How does a small helical protein hold on to a surface that is partly oily and partly charged? That is the problem posed by this site on a bacterial MIP18 family-like domain-containing protein. Nonpolar side chains line one of its helices, while acidic and basic groups lie farther along that helix and in a neighboring loop.

The target sequence is: MSSGMPLPVQRKIDSVLQRVKEPETLRSIGELNLVRRVRYSESEKRLIVFMDIADPRSTCMVCSIVNEHLGSSIRRELQREMEREFPGFSVEISG

The starting minibinder sequence is: PSPSERRALRLDRKIRNDMKKVLKEVKKEAKKEGDKESEKVLTELLDIVENTPNFKEMMKKFKKVELKLPKKVQKKMAKKMKKLLKKLDNN

Co-folded model of the target and the binder:
Amino acid sequence: MSSGMPLPVQRKIDSVLQRVKEPETLRSIGELNLVRRVRYSESEKRLIVFMDIADPRSTCMVCSIVNEHLGSSIRRELQREMEREFPGFSVEISG
Amino acid sequence: PSPSERRALRLDRKIRNDMKKVLKEVKKEAKKEGDKESEKVLTELLDIVENTPNFKEMMKKFKKVELKLPKKVQKKMAKKMKKLLKKLDNN
Repeated sequence: MSSGMPLPVQRKIDSVLQRVKEPETLRSIGELNLVRRVRYSESEKRLIVFMDIADPRSTCMVCSIVNEHLGSSIRRELQREMEREFPGFSVEISG
Repeated sequence: PSPSERRALRLDRKIRNDMKKVLKEVKKEAKKEGDKESEKVLTELLDIVENTPNFKEMMKKFKKVELKLPKKVQKKMAKKMKKLLKKLDNN
């Protein structure tokens, strides 16, 4: 994740990334490297998570719809869990 | 299982149920139109969704078989699927 943040904050972020599961494999999004980077600002009370979710264009049409839905579900759960760990923070999921 | 895992399993079930609903509807339309080739492929797709317990493996098998359908039928399935997933209740 991002260097320069305090260790207690890094532990909170890592905890969230360990418990949010990818629905196809049930492995954590941290384990699957689905989060590219996290930006943290205590002064601004702001957290930005940059996602790295694959979007293959050569899938079947129904598969594409399902994959988009799974990605939306992951982002929504990640948003909720980060808001829970960082109350009062503005949390944005980008990607 | 964790709360996130329980949510993932509910999502698996919801997606499978929506897929079955779409496949049954499109199969009925194919039968009405006399399109026996699509009807046969849609029956195979239903079997895959119903009888492949692992979600990732089910989607892998589904992909290979869906490509046998005419593009017009594939587009119809995708459109119906998109509408059903938009109606998803949050859990």

Binder helix 1 runs past target Lys21, Pro23 and Leu70, helix 3 covers target Cys60, Val62, Cys63 and Val66, and helix 4 lies along target Met61, Ile65 and His69. All structures and binding changes here are computed, not measured. Each mutant is built from and compared with the parent, meaning the best design so far.

What impact does M59R have on binding strength?

Predicted binding strength decreases, so the parent stays. Binder Met59 rests against target Cys63 and Val66. Arginine forms a salt bridge with target Glu24 and touches Val62 and Cys63, but leaves Val66. The binder also shifts, gaining contacts with target His69 while its Ser4 loses hydrogen bonds to target Lys21 and Glu77. The new charge pair apparently cannot make up for the disturbed fit.

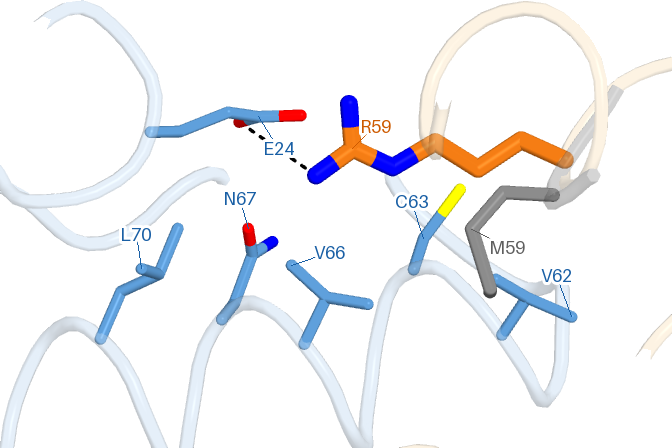
M59R, with the old binder laid onto the new pose, the old side chain in gray, the new one in orange, and target residues including Glu24, Val62, Cys63 and Val66 in blue. In every panel, a dashed line is a polar contact in that particular model; the text counts only contacts that most of the models share.

True or false: with E5D and K82R, the binder is predicted to bind less well than the parent?

True, and neither mutation is kept. Binder Asp5 turns a simple contact with target Lys21 into a salt bridge, and binder Arg82 stays on target Ile65 while pairing with Glu68. However, binder Met81 loses touch with target Ile65. Salt bridges exposed to water often contribute little, and here they may be worth less than the lost packing.

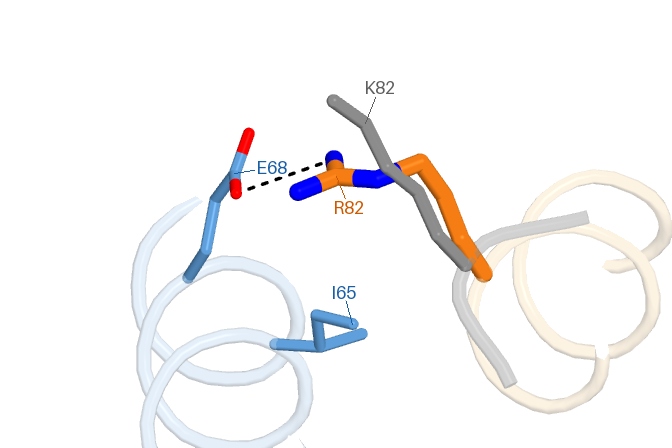
K82R beside target Ile65 and Glu68.

What is the expected binding outcome of A8Y with F62W?

Probably unchanged binding, so the parent stands. Binder Tyr8 keeps alanine's contact with target Pro23 and extends to Leu26, while binder Trp62 meets target Val62 as phenylalanine does. Some contacts between helix 1 and target Lys21 disappear. There seems to be room for larger rings, but no net reward.

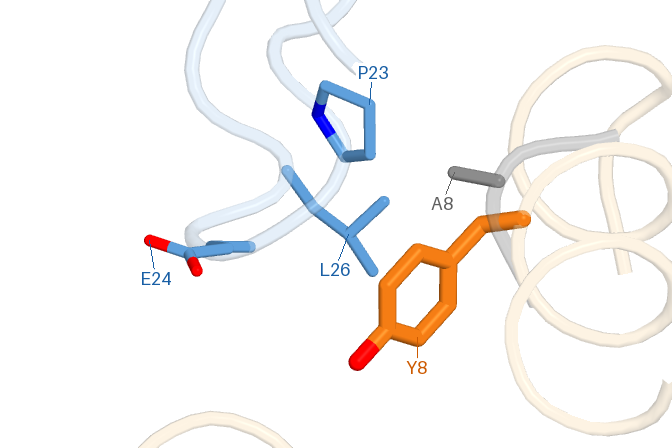
A8Y beside target Pro23, Glu24 and Leu26.

How do L11N and E66I affect binding strength?

Modelled binding strength decreases, and both are dropped. Binder Leu11 lies against target Pro23 and Leu70, whereas asparagine gives these up for a hydrogen bond to target Ser73. Binder Ile66 touches target Cys60 and Val62, just as glutamate does. Trading nonpolar packing for a polar bond is a plausible cost, although the two mutations are not separated.

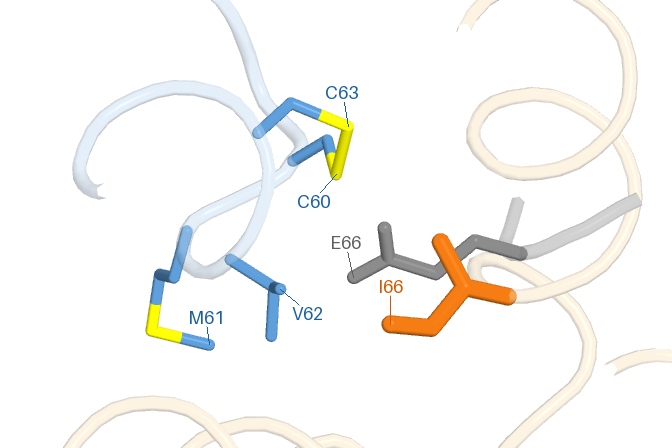
E66I beside target Cys60, Met61, Val62 and Cys63.

True or false: with K56A, predicted binding falls short of the parent's?

False; it is predicted to bind better, and this mutant becomes the parent. Lys56, on binder helix 3, only grazes target Glu24 and Thr25, whereas alanine settles against Glu24. A small, helix-favoring residue may sit comfortably here, but so modest a change in contacts does not fully explain the gain.

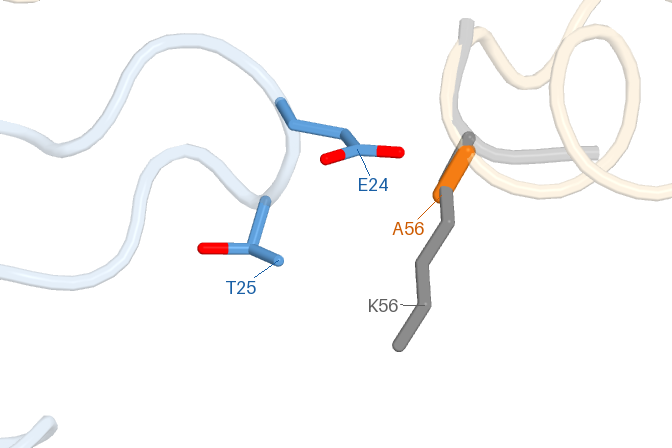
K56A beside target Glu24 and Thr25.

What is the expected binding outcome of M77Y?

Probably diminished binding, so methionine stays. Either side chain at binder position 77 touches target Val62. With tyrosine, binder Phe55 gains contact with target Val66, but binder Glu66 loses its packing against target Cys60 and Val62 and its hydrogen bond to the Val62 backbone. The rigid ring may fit among its neighbors less easily than flexible methionine.

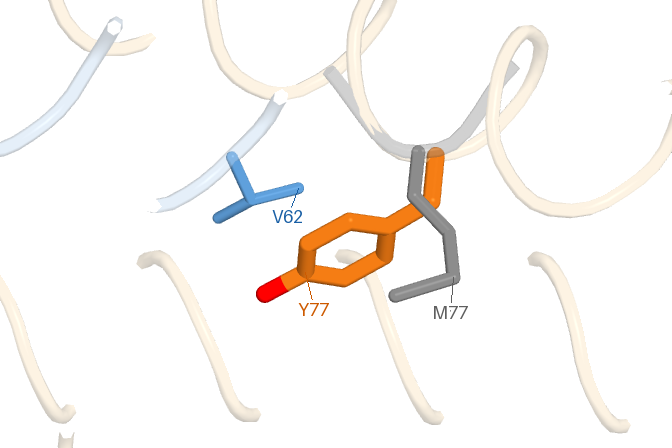
M77Y beside target Val62.

What does K14Q do to binding strength?

Computed binding strength is essentially unaffected, and the parent is retained. Neither lysine nor glutamine at this position on binder helix 1 makes a lasting contact with the target, which is probably why removing the charge matters little.

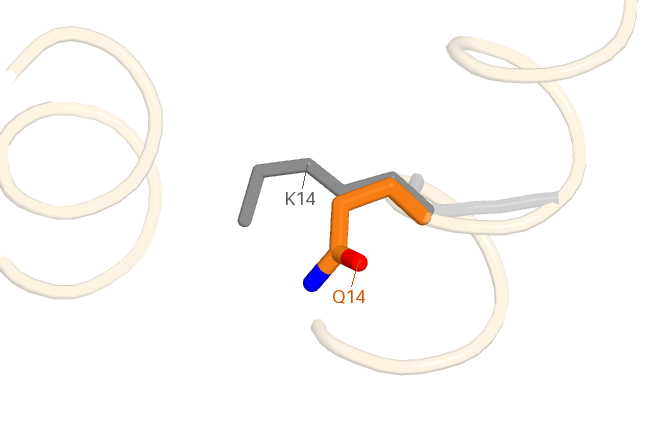
K14Q, with no target residue near enough to draw.

True or false: with I15V, the modelled binder no longer holds the target as well as the parent does?

False; it is predicted to bind about as well, and the parent stays. Binder Ile15 touches target Val66 and Leu70, while valine, one carbon smaller, reaches only Val66. A little trimming appears tolerable when the side chain remains nonpolar.

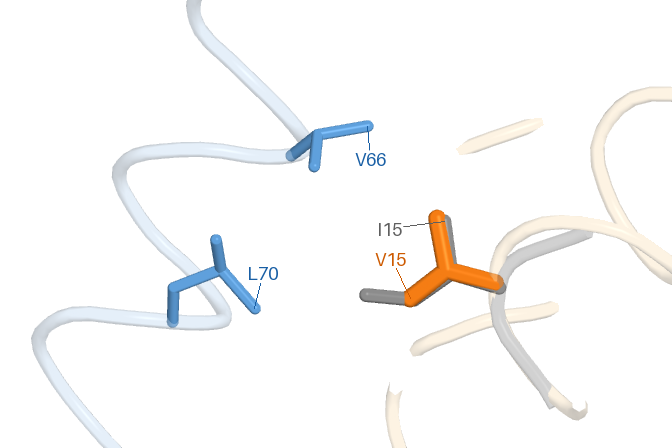
I15V beside target Val66 and Leu70.

What binding outcome is expected from A56G with K82W?

Probably unchanged binding, and neither is adopted. Glycine at binder position 56 only brushes target Glu24, where alanine rests against it. Binder Trp82 lies on target Ile65, as lysine does, and finds no new partner. Both mutations may be neutral, or their effects may cancel.

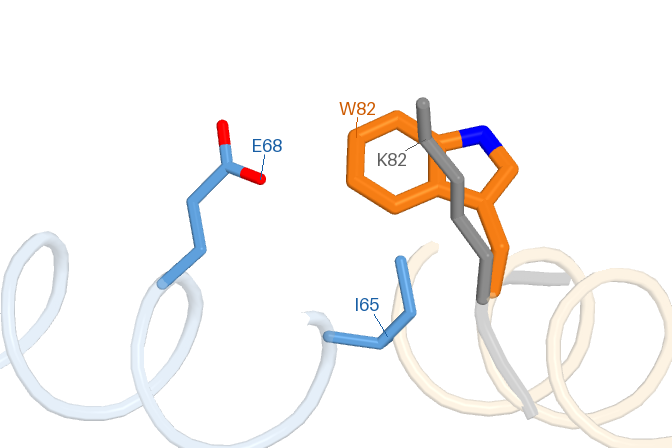
K82W beside target Ile65 and Glu68.

What impact do K14Q and L67P have together?

Predicted binding strength increases, and both join K56A in the new parent. Binder position 14 still has no lasting target contact. Binder Leu67 touches target Cys60, whereas proline just skims Thr59, and binder Glu66 loses its hold on target Val62. Since K14Q alone changes little, L67P is the likely cause, by itself or in combination. The contacts do not explain the gain, though proline might reshape the end of helix 3.

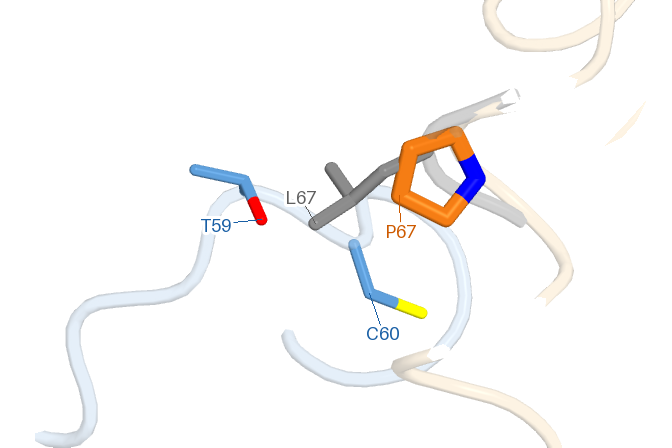
L67P beside target Thr59 and Cys60.

True or false: with L11P and M77I, the binder is expected to bind less well than the parent?

True, by a large margin, and the mutant is discarded. In the parent, binder Leu11 touches target Pro23 and binder Met77 touches target Val62. The mutant cannot be placed reliably on the target, so its contacts are unknown. Proline lacks the backbone hydrogen that a helix needs and may disrupt helix 1, though the branched isoleucine could also contribute.

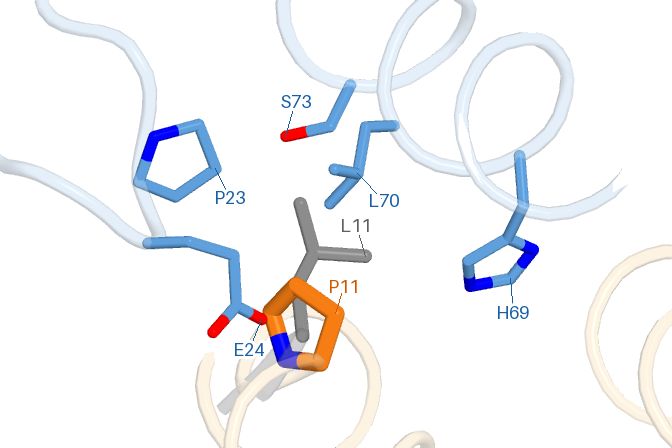
L11P with target Pro23, Glu24, His69, Leu70 and Ser73.

What is the expected binding outcome of T43D?

Probably unchanged binding, so threonine remains. Position 43 lies on binder helix 2, outside the interface, and neither side chain engages the target. The added negative charge presumably just meets water.

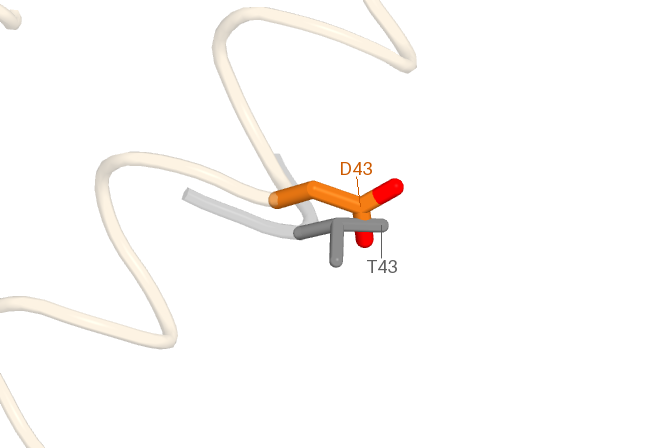
T43D, with no target residue close enough to show.

How does N54S affect binding strength?

Modelled binding strength is about the same, and the parent carries on. Binder Asn54 sits in the loop before helix 3. Serine is another small polar residue suited to loops, and neither keeps up any contact with the target.

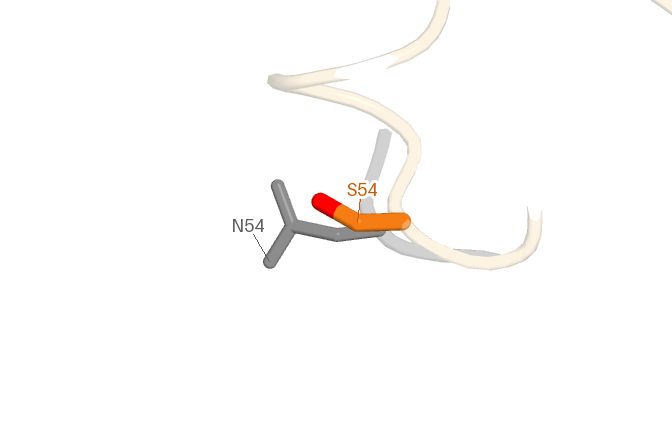
N54S, with no target residue within drawing distance.

True or false: with F62Y and E66L, predicted binding is weaker than the parent's?

True; it is predicted to be far weaker, and both are rejected. Binder Phe62 spans target Cys60 and Val62, but tyrosine keeps only Val62. Binder Leu66 adds target Val62 to glutamate's contact with Cys60. Elsewhere, helix 1 gains contacts with target Leu70 and Glu81, while binder Ser4 and Gln74 stop packing against target Lys21 and Met61, respectively. A hydroxyl may be costly in this nonpolar patch, but the glutamate may matter too, since the mutant containing E66I also fares worse.

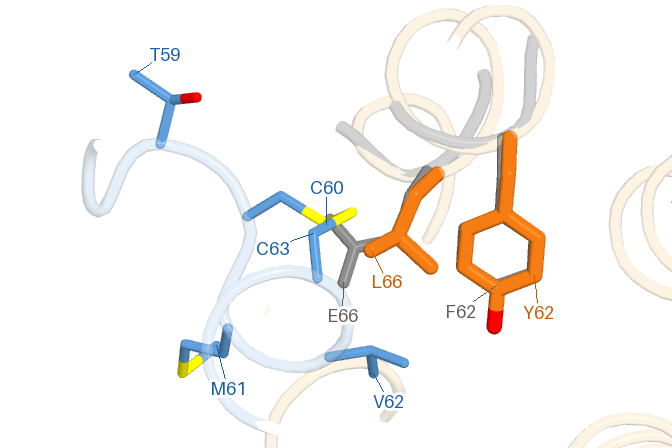
E66L and F62Y beside the target stretch from Thr59 to Cys63.

What binding outcome is expected from E5W with M81Y?

Probably greatly diminished binding, so the parent stays. Binder Glu5 ordinarily touches target Lys21, and binder Met81 touches target Ile65. No trustworthy arrangement of the mutant complex emerges, leaving no new contacts to compare. Bulky rings may crowd the interface or the binder's own helices, but neither mutation can be singled out.

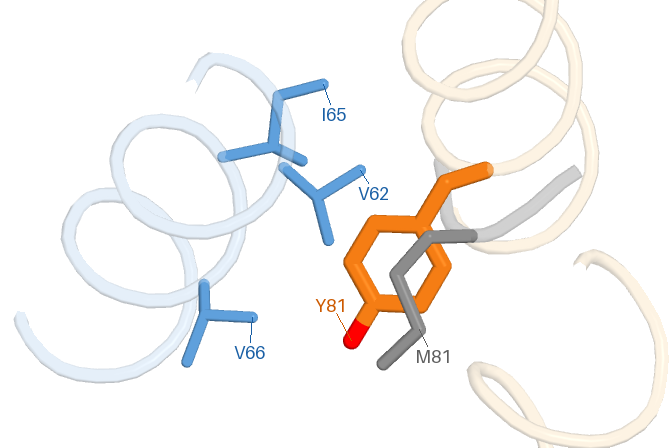
M81Y with target Val62, Ile65 and Val66.

What does D12Q do to binding strength?

Computed binding strength increases, and this mutant becomes the parent. Asp12, on binder helix 1, has no stable target contact, whereas glutamine hydrogen bonds to the backbone of target Pro23 and Glu24. Binder Leu9 and Leu11 also gain contacts with target Leu26 and Leu70, respectively, although binder Glu5 leaves target Lys21. The longer, neutral side chain can donate hydrogen bonds that aspartate cannot, and it may also ease repulsion from target Glu24.

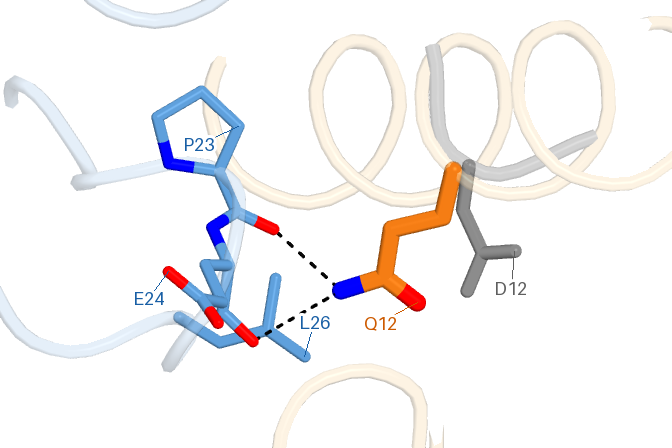
D12Q beside target Pro23, Glu24 and Leu26.

True or false: with Q12R and M77V, the binder is predicted to bind less well than the parent?

True, and neither is carried forward. Binder Arg12 preserves the hydrogen bonds to the backbone of target Pro23 and Glu24 and adds contact with Leu26, while binder Arg7 gains a salt bridge to target Glu81. Binder Val77 still touches target Val62, but binder Met81 and Leu85 both come away from target Ile65. Looser packing along helix 4 may be the cost, which would fit the poorer results of the other mutants lacking Met77.

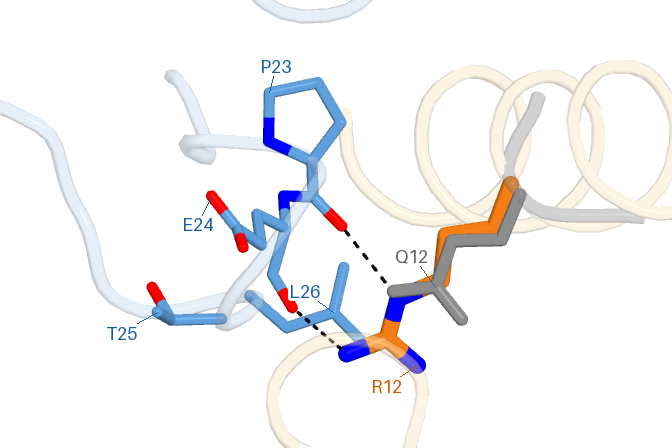
Q12R beside target Pro23, Glu24, Thr25 and Leu26.

What is the expected binding outcome of A56K?

Probably unchanged binding, so alanine stays. The restored binder lysine now rests against target Glu24 and Thr25, where alanine meets only Glu24. Alanine's earlier advantage thus seems to depend on the rest of the binder, and it does not establish a need for a small side chain.

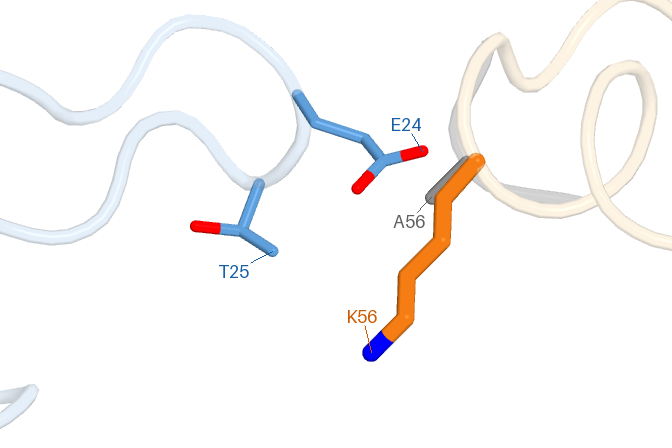
A56K beside target Glu24 and Thr25.

Which design ranks best overall?

It is the one carrying D12Q, K14Q, K56A and L67P, which is predicted to bind far better than the starting design.

Its sequence is: PSPSERRALRLQRQIRNDMKKVLKEVKKEAKKEGDKESEKVLTELLDIVENTPNFAEMMKKFKKVEPKLPKKVQKKMAKKMKKLLKKLDNN

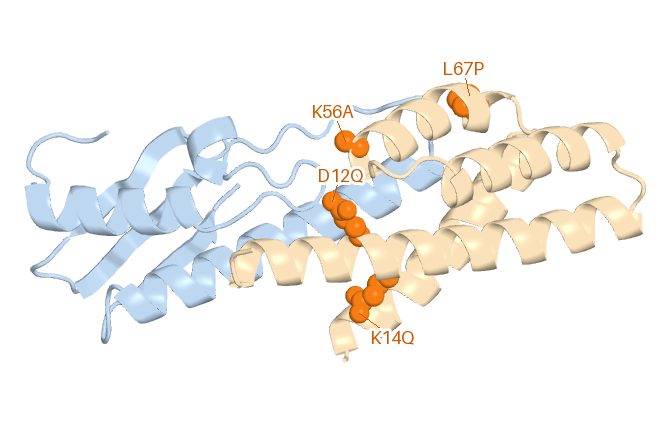
The whole final complex, with the target in pale blue, the binder in pale orange, and the side chains that differ from the start as orange spheres.

What, then, does this target want from a binder?

The predictions favor nonpolar cover over the target stretch from Cys60 to Leu70. Binder Met59 covers target Cys63 and Val66, binder Phe62 and Met77 meet target Val62, binder Met81 and Leu85 lie on target Ile65, and binder Leu11 and Ile15 reach target Leu70. Beside this patch, they favor a neutral hydrogen bond donor, glutamine, at binder position 12, facing the backbone of target Pro23 and Glu24. Polar support in the best design comes from binder Ser4, bonded to target Glu77 and the backbone of Arg19 and Lys21, and from binder Arg7 and Asp89, paired with target Glu77 and Arg76, respectively.

In the binder, proline is favored at position 67, and glutamate is the safer choice at 66. Positions 14, 43, 54 and 56 tolerate the alternatives tried, as 15 does valine. The predictions argue against replacing Met77, putting proline inside helix 1, or exchanging nonpolar packing for new salt bridges and hydrogen bonds. Tyrosine at 62 or 81 also calls for caution, though that warning, like several others, rests on paired mutations.